User: The target is 5-oxoprolinase subunit A from Burkholderia ambifaria.

Target sequence: MEIDLNADLGEGCGSDEALLDLVTSANIACGWHAGGANAMRDCVRWAVQKGVSIGAHPSFHDPENFGRKEMQLPAGDIYAGVLYQLGALSAIAQAEGGRIAHVKPHGALYNQAARDPLIADAVVSAIHDFDPSLAVFGLANSVFVAAARHAGLAAVEEVFADRGYRADGSLVPRSQPGALIDDENAVLARTLDMVRERKVRAVSGEWVPLNAQTVCLHGDGPHALAFAKRIRTALEAAGVDVVAPGALQADEDA

Starting minibinder: MKLSEFMRRVEKIGEKNPRIYYYIELLYEDMRRKGFSDEAIYDFLKSVLDRMLDADADDDDDN

Computed backbone of the complex, before any changes:
């Protein structure tokens, strides 16, 4: 049984290099919601040195809101913005002797792509036109994941053990009760169950089927790094292999 | 039987709203590919359809 662990890096949270010791894939901010050229280069260098798979973390161009405010942009603007951000990180990765292998949208772009097929198709089209060997990371069972696979891209399904789920597989909005689970022991147990049981219980009581392929580790806050280490240790102790998905590896048969 | 009747209902809804049909069909194909049972697929997609039919009222997502 295998699971990827991923973390969002290059966002100014202060734990980037340490998180790279714990994760198997990294999502590097592309300068629109956070970061910039120097942060991107530092994160790429660390990931290459540590053998962590590199992905782009594109967003809406809204640094004031950290890319978390929902926006109603034309599909063409979404396409162009994603393509631009992929180009930026890819150039830096190539210059540092690595390559990007996946794309995980950030914030509102992630959430809107998960539920709106027009936005999903715009993001997927940008990725496909840029490099169809890239995988997407998206919310498990979302239209983003389904649209990516329909277009011929590999997709890696992400789960969140610290968030409440709705019966339709979406996350409970952070503004509503049940959105966050902050009991570390509960989150740890939930992580193991999601990885092993292929389901999660919605806040309304229904079981939501999941095929967990990656779990996001958080690097912000005073205890985040220690908790991330607890999660990895518990997965390994349960016999789960922590490895990057095969979809992120270069074609080994070529 | 339940799932195929559901998908026929979705197709009829899609005659007036092709976006709903496209959505559900994408998810259906993907969940079949992943090997979930017909009952699990039906229960999930029914919840998605119910949410989509109410979607104009639910725009508060801050993730």
């Amino acid at each position: 049984m295998e699971i990827d662990l991923n973390a969002d890096l290059g966002e100014g949270c202060g734990s980037d290099e340490a998180l790279l010791d714990l994760v198997t894939s990294a999502n590097i901010a592309c300068g629109w919601h956070a970061g910039g050229a120097n942060a991107m280069r530092d994160c790429v260098r660390w990931a290459v040195q540590k053998g962590v798979s590199i992905g782009a973390h594109p967003s809406f161009h809204d640094p004031e809101n950290f890319g978390r405010k929902e926006m109603q942009l034309p599909a063409g603007d979404i396409y162009a913005g994603v393509l631009y951000q992929l180009g930026a990180l890819s150039a830096i990765a190539q210059a540092e002797g690595g390559r990007i292998a996946h794309v995980k949208p950030h914030g509102a772009l992630y959430n809107q792509a998960a539920r709106d097929p027009l936005i999903a198709d715009a993001v997927v089209s940008a990725i496909h036109d840029f490099d169809p060997s890239l995988a997407v990371f998206g919310l498990a069972n979302s239209v983003f994941v389904a649209a990516a696979r329909h277009a011929g891209l590999a997709a890696v399904e992400e789960v969140f053990a610290d968030r409440g789920y709705r019966a339709d597989g979406s996350l409970v909005p952070r503004s509503q009760p049940g959105a966050l689970i902050d009991d570390e022991n509960a989150v740890l147990a939930r992580t193991l169950d999601m990885v092993r049981e292929r389901k999660v219980r919605a806040v309304s009581g229904e079981w939501v089927p999941l095929n967990a392929q990656t779990v996001c580790l958080h690097g912000d806050g005073p205890h985040a790094l220690a908790f991330a280490k607890r999660i990895r240790t518990a997965l390994e102790a349960a016999g789960v292999d922590v490895v990057a998905p095969g979809a992120l590896q270069a074609d080994e048969d070529a | 039987m339940k799932l195929s009747e559901f998908m026929r209902r979705v197709e009829k809804i899609g005659e007036k709203n092709p976006r709903i049909y496209y959505y559900i069909e994408l998810l259906y194909e993907d969940m079949r590919r992943k090997g979930f049972s017909d009952e699990a697929i039906y229960d999930f997609l029914k919840s998605v359809l119910d949410r989509m039919l109410d979607a104009d009222a639910d725009d508060d997502d801050d993730n």

Reply: All structures and outcomes here are computed, not measured, and real binding may differ.

User: With the starting binder as the reference, what does asparagine in place of both Lys34 and Phe44 do?

Reply: Predicted binding is greatly reduced. In helix 2, Lys34 hydrogen-bonds to target Asn141 and forms a salt bridge with Glu157; in helix 3, Phe44 rests against target Asn141, Asp168, Val208 and Pro209. The mutant cannot be placed reliably, perhaps because asparagine supplies neither charge nor bulk.

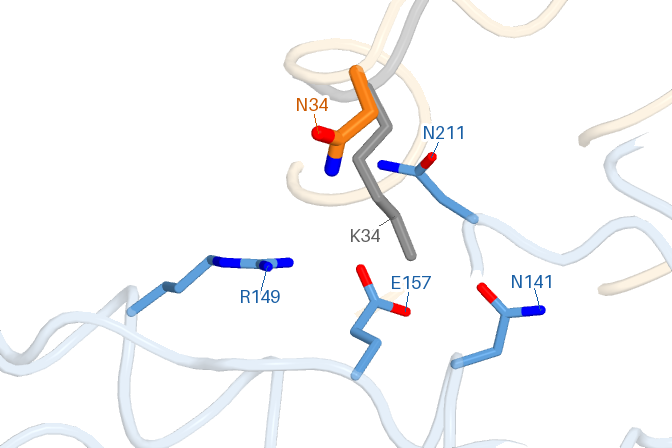
Asparagine (orange) in place of Lys34 (gray), overlaid on the reference near target Asn141 and Glu157 (blue). Only one of the repeated predictions is pictured each time, with dashes for its possible hydrogen bonds; the discussion ignores those that don't recur across predictions.

User: Tyrosine in place of Asp30, and tryptophan in place of Asp62?

Reply: The calculation strongly disfavors them. Asp30, in helix 2, pairs with target Arg149, and Asp62, in the tail, touches target Arg174. Removing acids beside arginines may hurt, though the new contacts are uncertain.

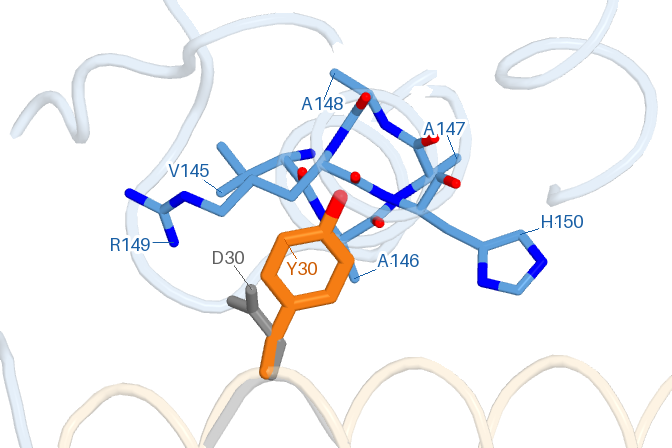
Tyrosine in place of Asp30, overlaid near target Ala146 and Arg149.

User: Leucine in place of Tyr23, and aspartate in place of Phe36 and Asn63?

Reply: This is a far poorer predicted binder, with no dependable placement. In the reference, Tyr23 hydrogen-bonds to target Arg115's backbone, Asn63 bonds to target Asn111, and loop residue Phe36 covers target Arg198, Pro209 and Leu210. Any of these could matter.

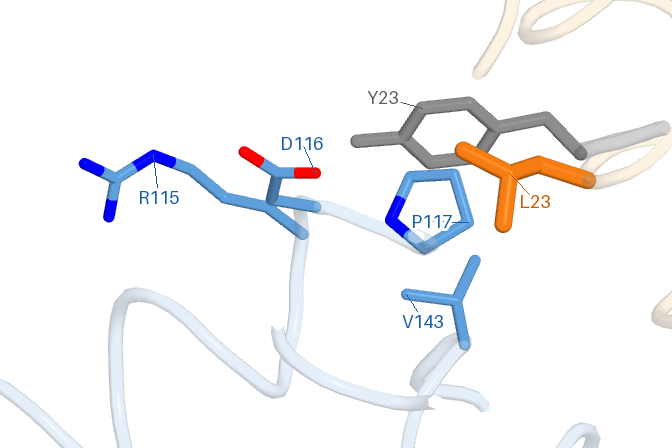
Leucine in place of Tyr23, overlaid near target Arg115, Pro117 and Val143.

User: Histidine, tryptophan and methionine in place of Lys34, Phe36 and Asn63, respectively?

Reply: They are computed to be very unfavorable, leaving the binding geometry unclear. Mostly neutral histidine probably loses the salt bridge to target Glu157, and tryptophan may crowd target Pro209.

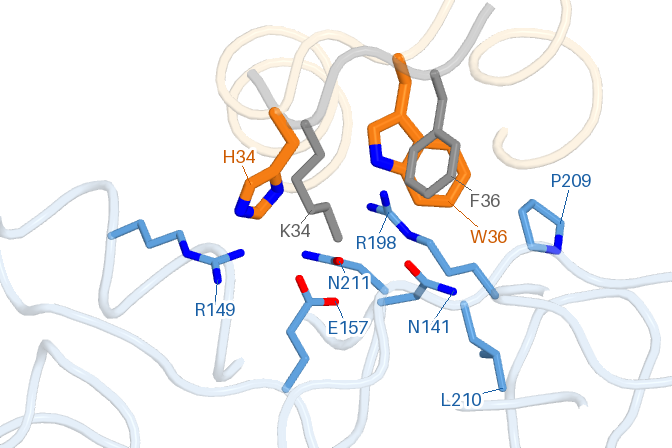
Histidine and tryptophan in place of Lys34 and Phe36, near target Glu157 and Pro209.

User: Histidine in place of Phe44 and Asp61, and serine in place of Asn63?

Reply: Predicted binding is reduced. Of Phe44's partners, His44 keeps only target Asn141, suggesting that a smaller, polar ring fits less well. Both tail positions lose target Asn111, and helix 2 loses packing against target Arg115 and Ala147.

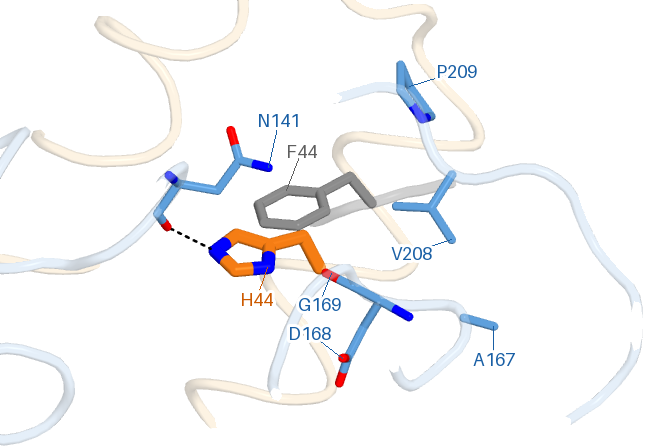
Histidine in place of Phe44, near target Asn141, Val208 and Pro209.

User: Just lysine in place of Leu26?

Reply: That alone is predicted to weaken binding sharply. Leu26, in helix 2, nestles against target Ala146, Ala147 and His150. No trustworthy complex emerges, plausibly because burying charge against this largely nonpolar helical patch is costly.

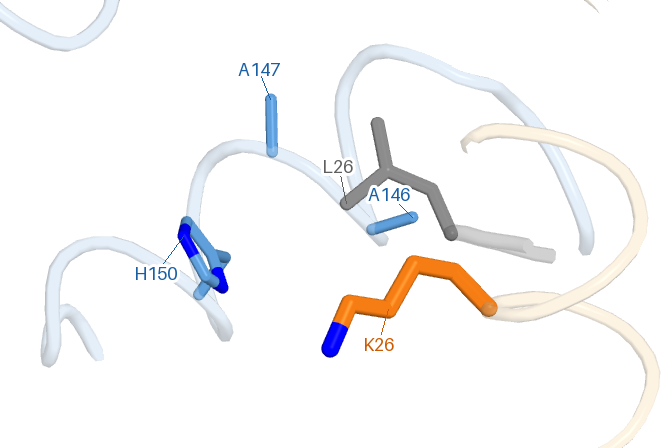
Lysine in place of Leu26, near target Ala146, Ala147 and His150.

User: Leucine in place of Asp30, and glutamate in place of Arg51?

Reply: The pair is heavily disfavored by the calculation, and its contacts are unresolved. Leucine cannot form a salt bridge with target Arg149. Glutamate may repel target Asp168, which pairs with Arg51 of binder helix 3.

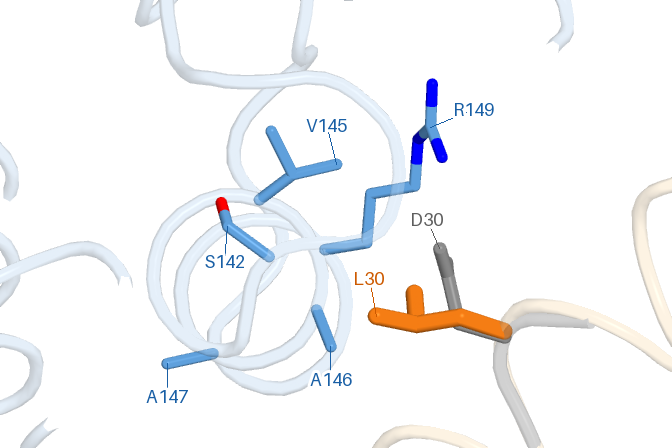
Leucine in place of Asp30, overlaid near target Ala146 and Arg149.

User: Threonine in place of Arg19, with lysine in place of Leu26?

Reply: Predicted binding is much reduced, without a reliable arrangement. Arg19 ordinarily touches target Leu118, but Lys26 alone already has a large effect, so threonine's contribution is unknown.

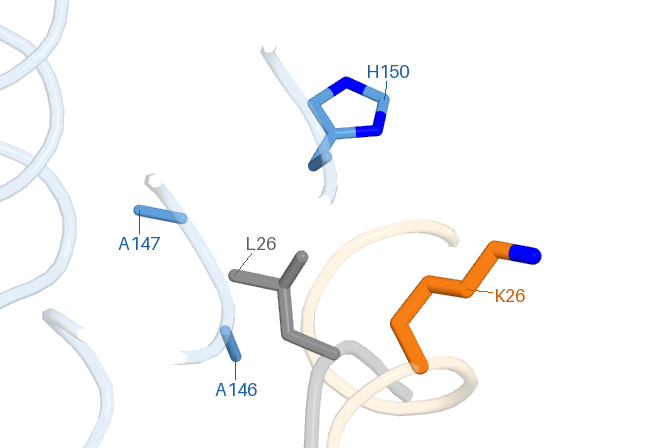
Lysine in place of Leu26, beside target Ala146, Ala147 and His150.

User: Glutamate, isoleucine and leucine in place of Lys34, Phe36 and Asn63?

Reply: This mutant is a poorer predicted binder. It shifts on the target: Glu34 pairs with target Arg149, but loses Asn141 and sits near the like-charged Glu157. Ile36 retains only target Pro209, and Leu63 loses the hydrogen bond to target Asn111. The new salt bridge apparently cannot compensate.

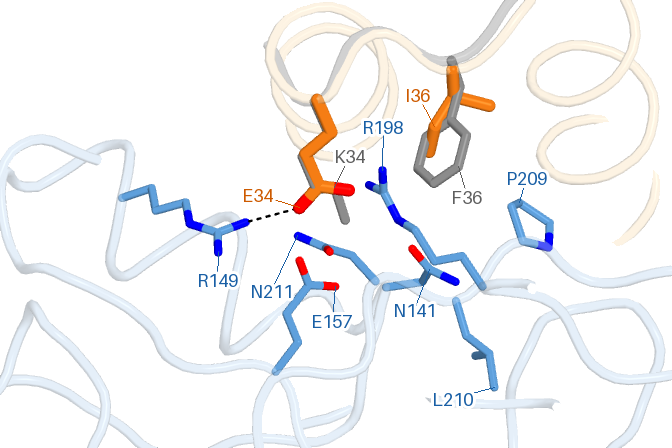
Glutamate and isoleucine in place of Lys34 and Phe36, near target Arg149, Glu157 and Pro209.

User: Arginine, glutamine and leucine in place of Asp30, Phe44 and Asn63?

Reply: The combination is computed to be highly unfavorable. Its placement is uncertain, but Arg30 could repel target Arg149, and glutamine lacks phenylalanine's broad nonpolar face.

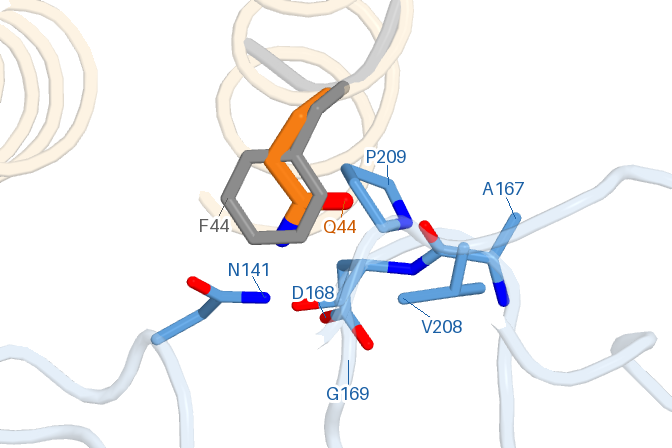
Glutamine in place of Phe44, overlaid near target Asp168, Val208 and Pro209.

User: Glutamate, asparagine and isoleucine in place of Lys34, Phe44 and Asp60?

Reply: They are predicted to weaken binding greatly, with no convincing fit. Asp60 has no lasting target contact, so charge reversal beside target Glu157 and the missing aromatic ring are likelier causes.

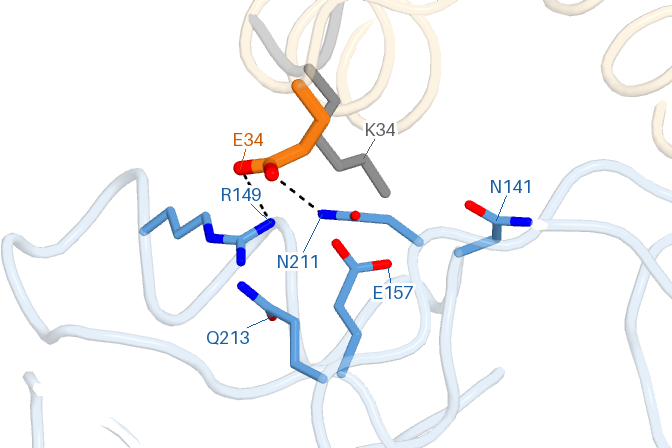
Glutamate in place of Lys34, near target Arg149 and Glu157.

User: Glutamine in place of Ala40?

Reply: Predicted binding is improved over the reference, which is still the starting design. Ala40, in helix 3, has no consistent partner, whereas the longer glutamine reaches target Pro209. That seems to outweigh Phe44 losing the same proline, and Lys34 and Phe36 losing target Arg198. This mutant becomes the reference.

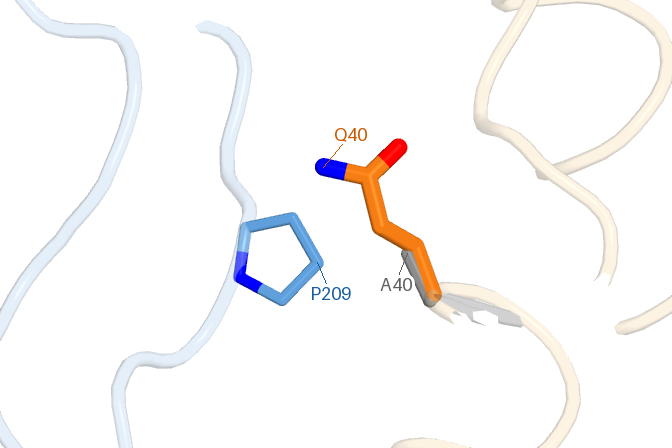
Glutamine in place of Ala40, near target Pro209.

User: Histidine in place of Tyr23, and leucine in place of Arg51?

Reply: The calculation favors this pair, and both join Gln40 in the reference. His23 keeps tyrosine's contacts with target Arg115, Pro117 and Val143. Leu51 still lies against target Arg166 and Asp168, giving up a salt bridge but perhaps relieving repulsion from Arg166. Binder Tyr22 and Arg33 gain packing against target Asp121 and Arg149, respectively, while Leu26 loses target Ala146. Neither substitution can be credited alone.

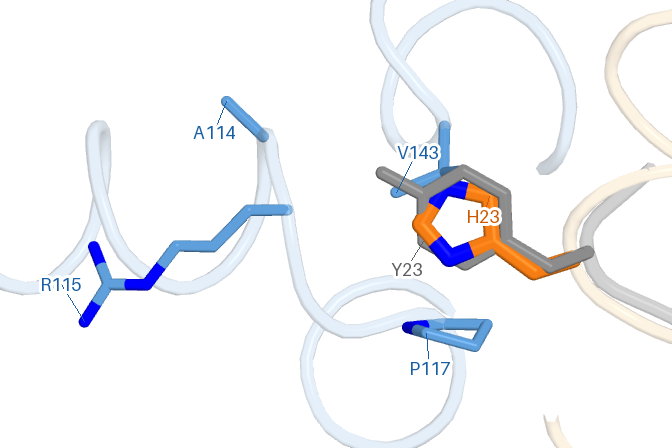
Histidine in place of Tyr23, near target Arg115, Pro117 and Val143.

User: Tyrosine in place of Arg19, and tryptophan in place of Asp30?

Reply: The result is a much poorer predicted binder whose position is unsettled. In the current reference, Arg19 pairs with target Asp116 and Asp30 with target Arg149. Neutral aromatics can preserve neither salt bridge, which may explain the drop.

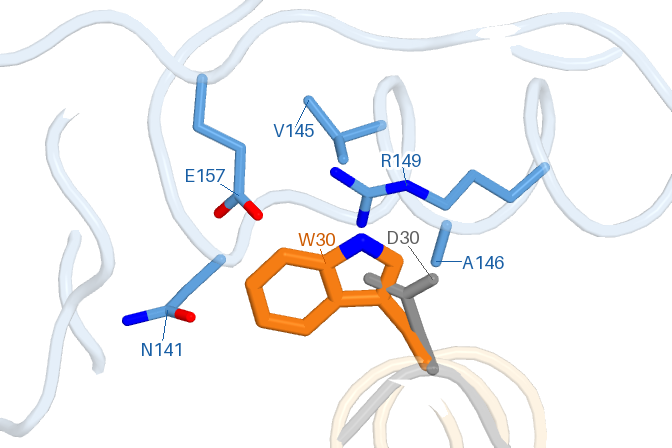
Tryptophan in place of Asp30, overlaid near target Ala146 and Arg149.

User: Lysine in place of Arg19 and Leu51, and alanine in place of Ser47?

Reply: Together they are predicted to strengthen binding, and all are kept. Lys19 retains target Asp116 and Pro117 and adds Leu118. Ala47, in helix 3, touches target Asp168 as well as Ala167. Lys51 trades leucine's packing for a salt bridge to target Asp168, despite nearby Arg166. Their individual contributions are not separated.

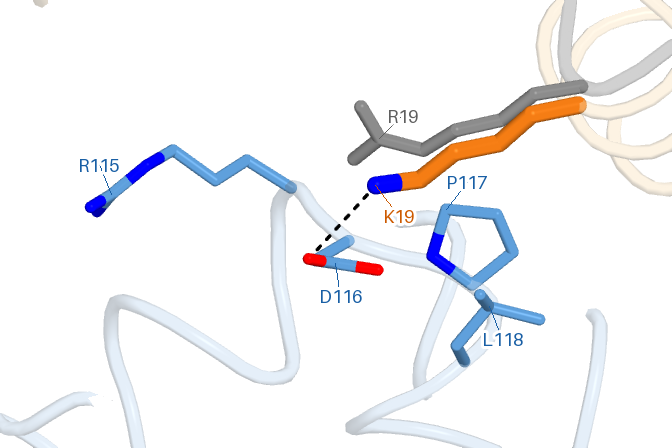
Lysine in place of Arg19, near target Asp116, Pro117 and Leu118.

User: Which design is best overall?

Reply: The one carrying Lys19, His23, Gln40, Ala47 and Lys51 is a far better predicted binder than the start, with a confidently modelled interface.

Its sequence: MKLSEFMRRVEKIGEKNPKIYYHIELLYEDMRRKGFSDEQIYDFLKAVLDKMLDADADDDDDN

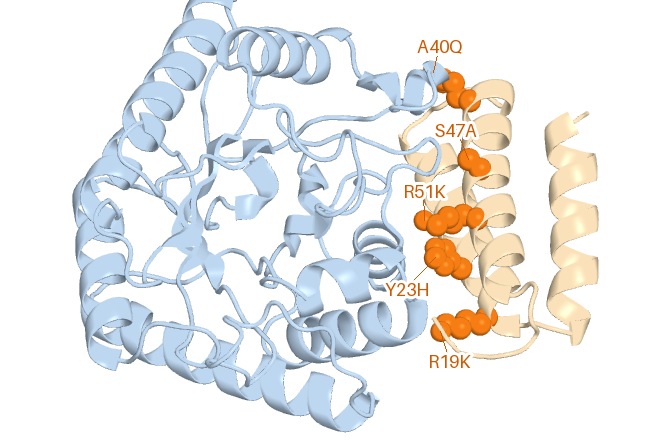
The final complex, with the target pale blue, the binder pale orange and the substituted side chains as orange spheres.

User: What does this target want from a binder?

Reply: The predictions favor nonpolar packing flanked by matched charges. On binder helix 2, that means leucine at 26 against target Val143, Ala147 and His150, and rings at 22 and 23 over target Pro117. Binder Phe36 and Gln40 cover target Pro209, Phe44 meets target Val208, and a small residue at 47 fits beside target Ala167. Positive side chains at 19, 34 and 51 pair with target Asp116, Glu157 and Asp168, though leucine is also accommodated at 51, and aspartate at 30 pairs with target Arg149.

The predictions argue most directly against lysine at 26. They also disfavor replacing Asp30, Lys34 or Phe36, or putting polar residues at 44, although that evidence comes only from combined substitutions.